The target is a mobilization protein from Desulfovibrionaceae, or possibly one domain of it. Its binding site lies mainly along helices, where leucines and threonines sit among charged residues.

Target sequence: MKRKDSGQSRFAARRTVRLTAAEEANLRDQAERAGLNVAEYMRRRIFGGRPITAKTDSQTIRELRRLGGLLKHHFAAVRAAGNPRSLEEMNATMSAIRQTIETLSNPS

Starting design, a 70-residue minibinder: MSLEELIRAVDRLERAPFRGGPEFQQEILEVIRYLVERAISTDDPEEQRILFRLIPRMVKLLARSYEASQ

Predicted starting complex, target first:
Amino acid sequence: MKRKDSGQSRFAARRTVRLTAAEEANLRDQAERAGLNVAEYMRRRIFGGRPITAKTDSQTIRELRRLGGLLKHHFAAVRAAGNPRSLEEMNATMSAIRQTIETLSNPS
Amino acid sequence: MSLEELIRAVDRLERAPFRGGPEFQQEILEVIRYLVERAISTDDPEEQRILFRLIPRMVKLLARSYEASQ
Repeated sequence: MKRKDSGQSRFAARRTVRLTAAEEANLRDQAERAGLNVAEYMRRRIFGGRPITAKTDSQTIRELRRLGGLLKHHFAAVRAAGNPRSLEEMNATMSAIRQTIETLSNPS
Repeated sequence: MSLEELIRAVDRLERAPFRGGPEFQQEILEVIRYLVERAISTDDPEEQRILFRLIPRMVKLLARSYEASQ
């Protein structure tokens, strides 16, 4: 199938990165093993999976605290109604969240 | 996500051979989010009971994944 090199019209931008000789050799070897040219290999590595995101223990701790608060707020009415089974299940869940937050806050 | 999909996701994560790394940790956290959101929105007491058994399992798996990364 011929594409009259409208391949340029697929791409609106270019960015460059400098490589050491060792990095370039490694990159070429990886692309060759994958059966791809270097540019296509780089694109697959960058866009072929989940994006890299900044993940810190503080982001995860904040999310766990938010989710724990949602559970606690939702089950306030259950506590008022005196349902002991739901209270036991909620307490066990909240204990697990608290313990995990402590683990993430105190890395060994 | 349906309850069945959530159960399958929990089973997949608990059976995964790799237990560390930020991608795995993010998957666990996302499943926890879906479980919690479902637990507070469902009207079915049996479904709610199942979800409350699943949430602690995933929260503890997340902690173990972080410990394995340290």

At the start, the binder's second helix lies against the target from Thr60 to His74, and its third helix covers mainly the stretch from target Glu89 to Leu104. All structures and binding outcomes here are computed, and none has been measured. Each variant mutates the baseline, the best binder so far, and is compared with it.

What happens with Arg33Phe and Ile40Asn, both in the second helix? Arg33 rests on target Leu67, near the like charge of target Arg66, while Ile40 touches the target's Leu70, Leu71 and His74. The variant is a far poorer predicted binder, with no reliable placement on the target. Asparagine may be too polar for the leucine patch, but either mutation could be responsible.

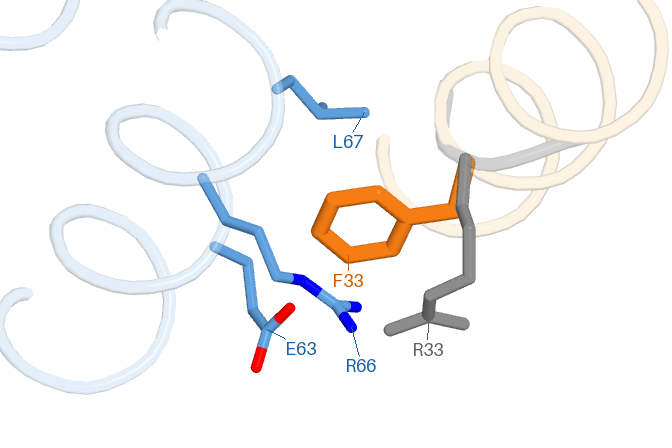
Arg33Phe near target Glu63, Arg66 and Leu67, with the old side chain gray, the new one orange and the target's residues blue. These views use one predicted model apiece and draw its polar contacts as dashes; a bond that most other predictions lack is treated as absent in the text.

How does Pro22Gln fare? Pro22, at the start of the second helix, has no consistent contact with the target. Predicted binding is about the same, and the starting design remains the baseline. The glutamine hydrogen-bonds to target Thr56, but an exposed bond may gain little over the bonds both partners could make with water.

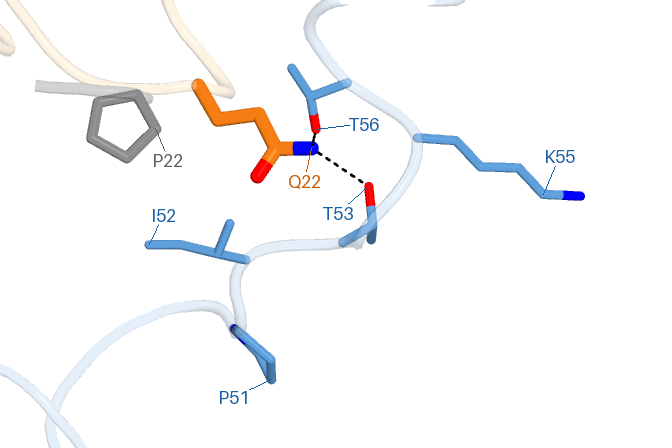
Pro22Gln beside target Ile52, Lys55 and Thr56.

What does Arg33Leu do on its own? It replaces the arginine lying on target Leu67 and close to target Arg66. The result is a much poorer predicted binder, for which no dependable complex emerges. Removing a like charge and offering leucine to leucine sounds favorable, so the contacts do not explain this. Arginine's reach or polar tip may matter beside target Glu63.

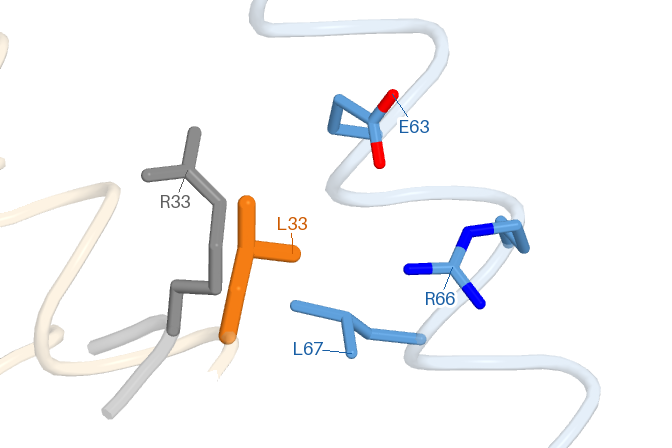
Arg33Leu with target Glu63, Arg66 and Leu67.

What comes of pairing Glu23Tyr with Tyr66His? Glu23, early in the second helix, only grazes target Arg50. Tyr66, late in the third, hydrogen-bonds to target Thr60 and leans on target Leu104. This variant is a better predicted binder and becomes the baseline. Tyr23 settles against target Ile52, and His66 keeps the Leu104 contact while bonding to target Asp57. Binder Pro22 and Leu29 also reach the target's Ala54 and Lys55, respectively. Closer contact with this loop may help, though neither mutation can be credited separately.

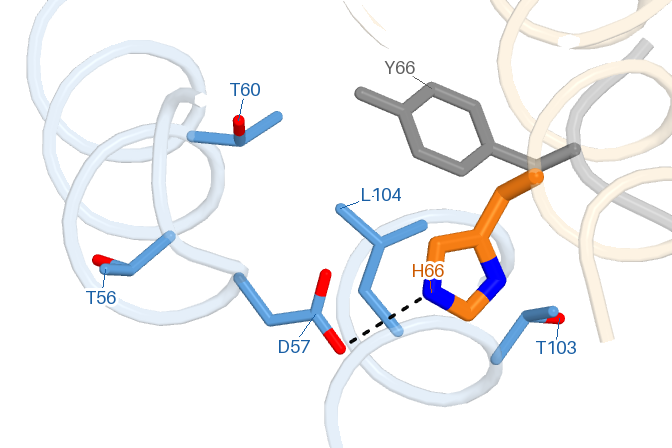
Tyr66His among target Asp57, Thr60 and Leu104.

How do Tyr23Trp, Leu29Asp and Arg33Val work together? Along the second helix, Tyr23 touches target Ile52, Leu29 nestles among the target's Lys55, Thr60, Glu63 and Leu64, and Arg33 covers target Leu67. They give a far poorer predicted binder and are dropped. Trp23 adds contact with target Arg45, but Val33 no longer reaches Leu67. Asp29 forms a salt bridge with Lys55 while approaching the like charge of Glu63. The lost nonpolar packing probably outweighs the new ion pair.

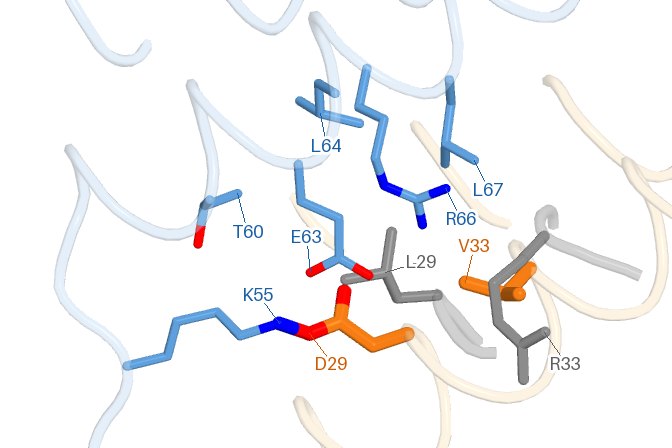
Leu29Asp and Arg33Val facing target Lys55, Glu63, Leu64 and Leu67.

What is the effect of Ile40Lys? In this baseline, Ile40 sits against the target's Leu70 and His74. The variant is a poorer predicted binder, so isoleucine stays. Lysine keeps only the Leu70 contact, and binder Phe52 comes away from target Thr93. A flexible, charged side chain probably fills this largely nonpolar spot less well than a compact, branched one.

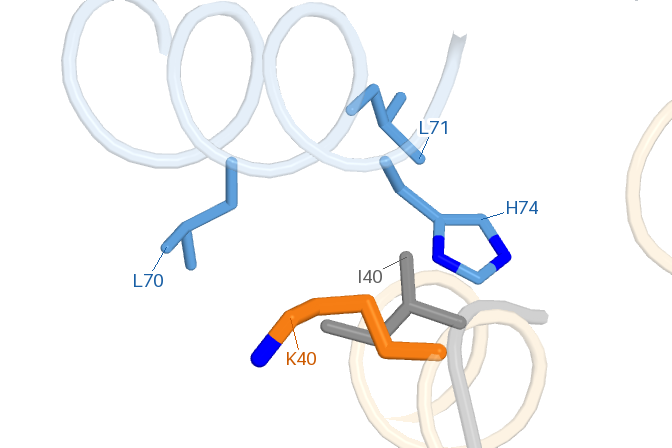
Ile40Lys near target Leu70, Leu71 and His74.

Where do Glu37Ile, Ile55Glu and Ala63Val lead? Glu37 in the second helix brushes target Arg66, while Ile55 and Ala63 in the third meet the target's Thr93 and Thr100, respectively. This is a much poorer predicted binder, without a trustworthy bound arrangement. Burying a charge at position 55 is a plausible cause, although the other mutations may contribute.

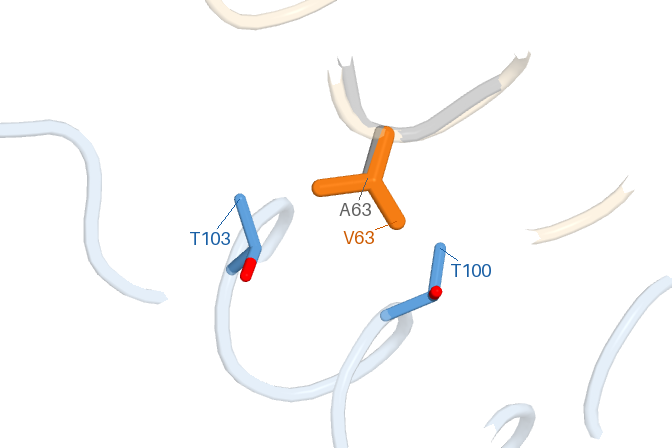
Ala63Val by target Thr100 and Thr103, with the variant laid onto the earlier design's pose.

What about Ile55Arg with Glu67Gln? Both are in the third helix, where Ile55 contacts target Thr93 and Glu67 contacts target Thr103. Predicted binding falls sharply, and the complex cannot be modelled with confidence. Charges of both signs at position 55 have now accompanied large setbacks. That suggests a need for a nonpolar side chain, though neither was tried alone.

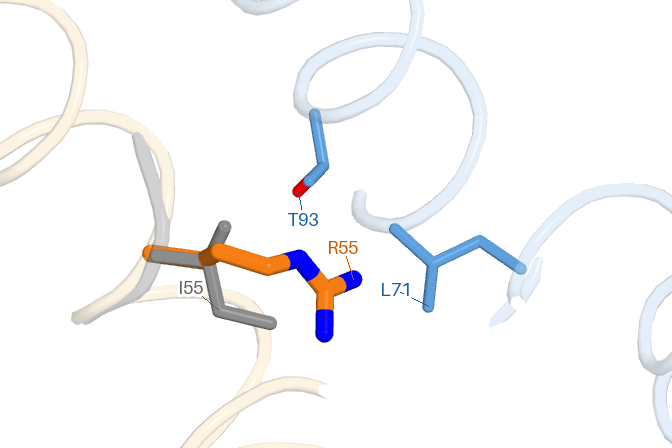
Ile55Arg by target Leu71 and Thr93, with the variant laid onto the earlier design's pose.

How does the binder respond to Ile40Val and Arg49Lys? Ile40 touches the target's Leu70 and His74, and Arg49 in the third helix lies against the target's Arg85 and Ser86. The variant is neither a better nor a poorer predicted binder, and the baseline stands. Val40 meets target Leu71 and His74, binder Val36 picks up Leu70, and Lys49 just skims target Glu89. Valine appears to preserve the branched, nonpolar character that lysine lacked at position 40.

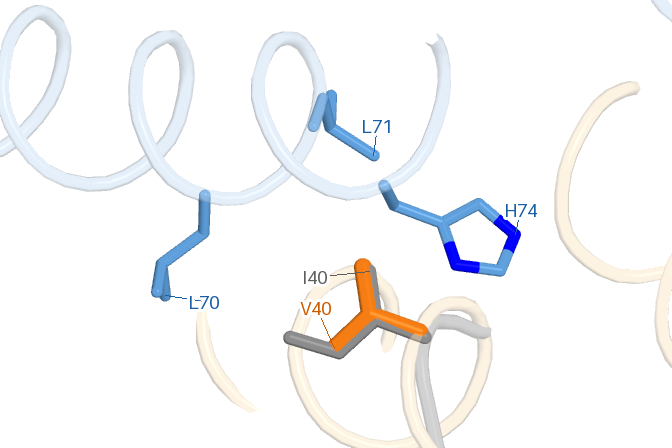
Ile40Val with target Leu70, Leu71 and His74, the old binder laid onto the new pose.

What follows from Pro17Ala and Pro22Glu? Pro17 is in a binder loop with no lasting target contact, and Pro22 touches target Ala54. The variant is a comparable predicted binder and is not kept. Neither new residue holds on to the target. Binder Tyr23 gains a hydrogen bond to target Arg45, while binder Leu29 and Ala63 lose some packing. Both prolines seem dispensable.

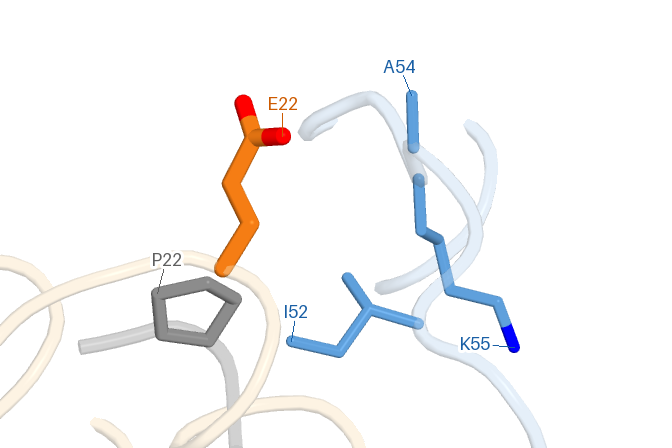
Pro22Glu near target Ile52, Ala54 and Lys55.

What does Ala63Arg bring? The small alanine in the third helix rests on target Thr100. Predicted binding hardly moves, so the baseline keeps alanine. Arginine extends across the target's Gln99, Thr100 and Thr103, while binder Phe52 loses touch with target Thr93. There is apparently room for a long, flexible side chain here, but wider contact need not be an improvement.

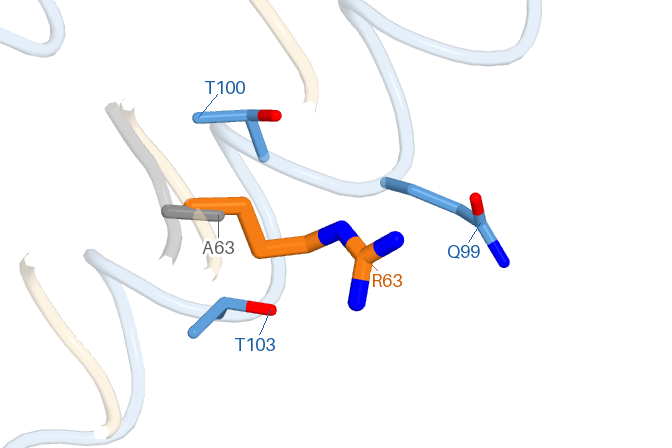
Ala63Arg alongside target Gln99, Thr100 and Thr103.

How does Gln48Glu turn out? Gln48, early in the third helix, hydrogen-bonds to target His74. This single mutation makes a better predicted binder and is carried forward. Glutamate retains that bond and adds one to target Ser86, although binder Phe52 leaves target Glu89. The shape is nearly unchanged, so the gain likely comes from the carboxylate, a strong hydrogen-bond acceptor in a region that also holds the target's positive Arg85.

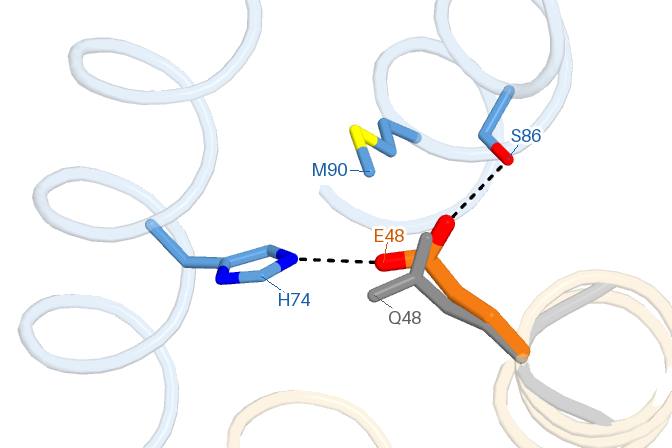
Gln48Glu with target His74, Ser86 and Met90, the old binder laid onto the new pose.

What results from Ile32His, Leu62Glu and Glu67Leu? Ile32 in the second helix lightly touches target Leu67. In the third, Leu62 contacts the target's Leu64 and Thr100, and Glu67 meets target Thr103. Together they make a far poorer predicted binder with no convincing docked structure. Positions 32 and 62 face the target's leucines, where polar groups would probably lose water without finding partners, but the blame cannot be divided.

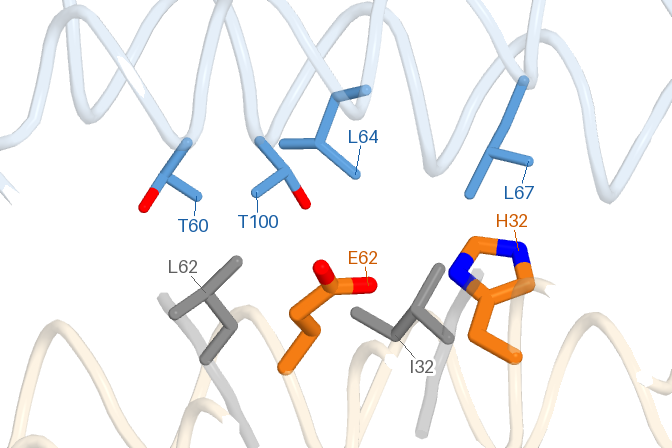
Leu62Glu and Ile32His near target Thr60, Leu64, Leu67 and Thr100.

How do Arg12Ala, Asp43Thr and Val59Ala play out? Arg12 in the first helix and Asp43 in a loop make no regular target contact. Val59 in the third helix touches the target's Ala96, Ile97 and Thr100. A better predicted binder results, and all three mutations enter the baseline. Ala59 keeps the Ala96 contact and a backbone hydrogen bond with Thr100, while binder Pro56 now reaches Ala96 and binder Phe52 regains target Glu89. The smaller side chain may let the helices sit closer. Ala12 and Thr43 remain off the interface, but could help indirectly.

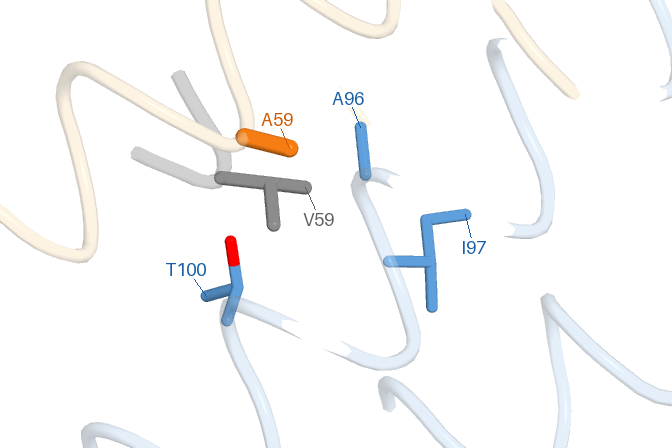
Val59Ala opposite target Ala96, Ile97 and Thr100.

What happens when Gly21Glu joins Phe52Lys? Gly21 is in a loop, clear of the target, whereas Phe52 in the third helix spreads over the target's Leu71, His74, Glu89, Met90 and Thr93. The variant is an equivalent predicted binder, leaving the baseline in place. Glu21 stays clear, and Lys52 lies along target Phe75 and Glu89, near the like charge of target Arg85. Binder Ile55 gains contact with target Ile97, perhaps offsetting the loss of the ring.

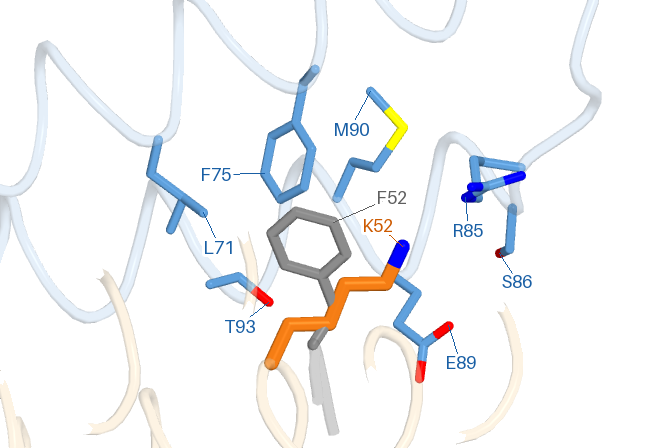
Phe52Lys among target Leu71, Phe75, Arg85, Glu89 and Thr93.

What do Gln26Asp, Ile40Val, Phe52Lys and Pro56Val do in combination? In the second helix, Gln26 touches target Lys55 and Ile40 touches target Leu70 and His74. In the third, Phe52 covers the patch around target Met90, and Pro56 meets target Thr93 and Ala96. The combination is a better predicted binder and takes over as the baseline.

Asp26 hydrogen-bonds to the backbone of Lys55, and Val40 adds target Leu71. Lys52 lies on target Phe75 and forms a salt bridge with target Glu89, as binder Arg53 gives up its own. Val56 keeps proline's contacts and may steady the helix by restoring a backbone NH. The position 40 and 52 mutations were each in neutral variants earlier, which points toward Asp26, Val56 or a joint effect.

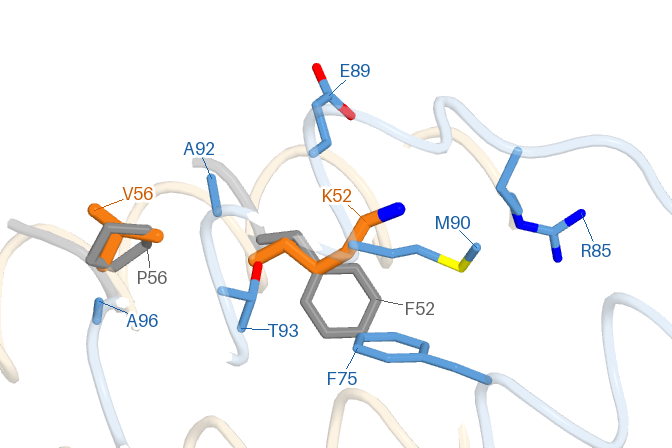
Phe52Lys and Pro56Val against target Phe75, Glu89, Thr93 and Ala96.

What is the effect of Pro22Val, Tyr23Gly, Lys52Leu and Glu67Arg? Pro22 and Tyr23 touch the target loop at Ile52 and Ala54, binder Lys52 pairs with target Glu89, and Glu67 rests on target Thr103. Predicted binding is essentially level, and none is adopted. Val22 takes over the Ile52 contact that Gly23 loses, and Arg67 still meets Thr103. Binder Leu52 packs against the target's Phe75, Glu89 and Thr93, suggesting that nonpolar contact can stand in for the salt bridge.

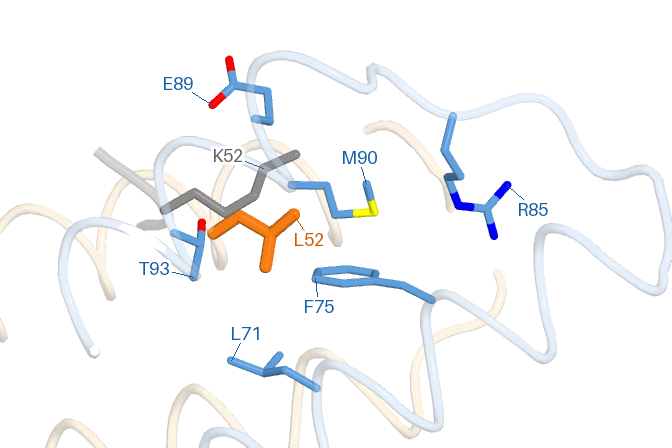
Lys52Leu with target Phe75, Glu89 and Thr93.

The best design overall carries Arg12Ala, Glu23Tyr, Gln26Asp, Ile40Val, Asp43Thr, Gln48Glu, Phe52Lys, Pro56Val, Val59Ala and Tyr66His. It is a far better predicted binder than the starting design, with a confidently modelled interface.

Final sequence: MSLEELIRAVDALERAPFRGGPYFQDEILEVIRYLVERAVSTTDPEEERILKRLIVRMAKLLARSHEASQ

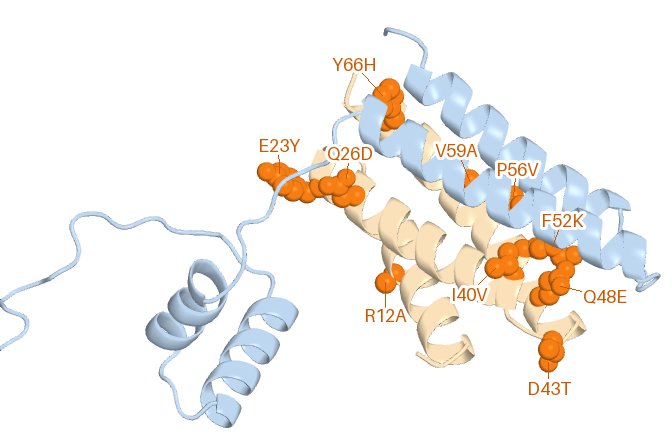
The whole final complex, with the target pale blue, the binder pale orange and side chains that differ from the start as orange spheres.

For this target, the predictions favor a nonpolar core ringed by polar contacts. Binder Leu29, Ile32, Val36, Val40, Ile55 and Leu62 cover the target's Leu64, Leu67, Leu70, Leu71 and Ile97, with isoleucine also serving at position 40. Ala59 and Val56 fit the surface around target Ala96. Toward the rim, the clearest gain is binder Glu48, which in the final model bonds to target His74 and pairs with target Arg85. Binder His66 at target Asp57, and Tyr23 and Asp26 at the target loop, also belong to improved variants, though their separate worth is unknown. Binder position 52 accepts phenylalanine, lysine or leucine, and positions 22 and 63 have some latitude.

The predictions argue against charged or polar side chains in the core, directly at binder position 40 and through combined mutations at 29, 32, 55 and 62. They also argue against trading binder Arg33 for a hydrophobic residue, despite its closeness to target Arg66, since every variant that does so is a far poorer predicted binder.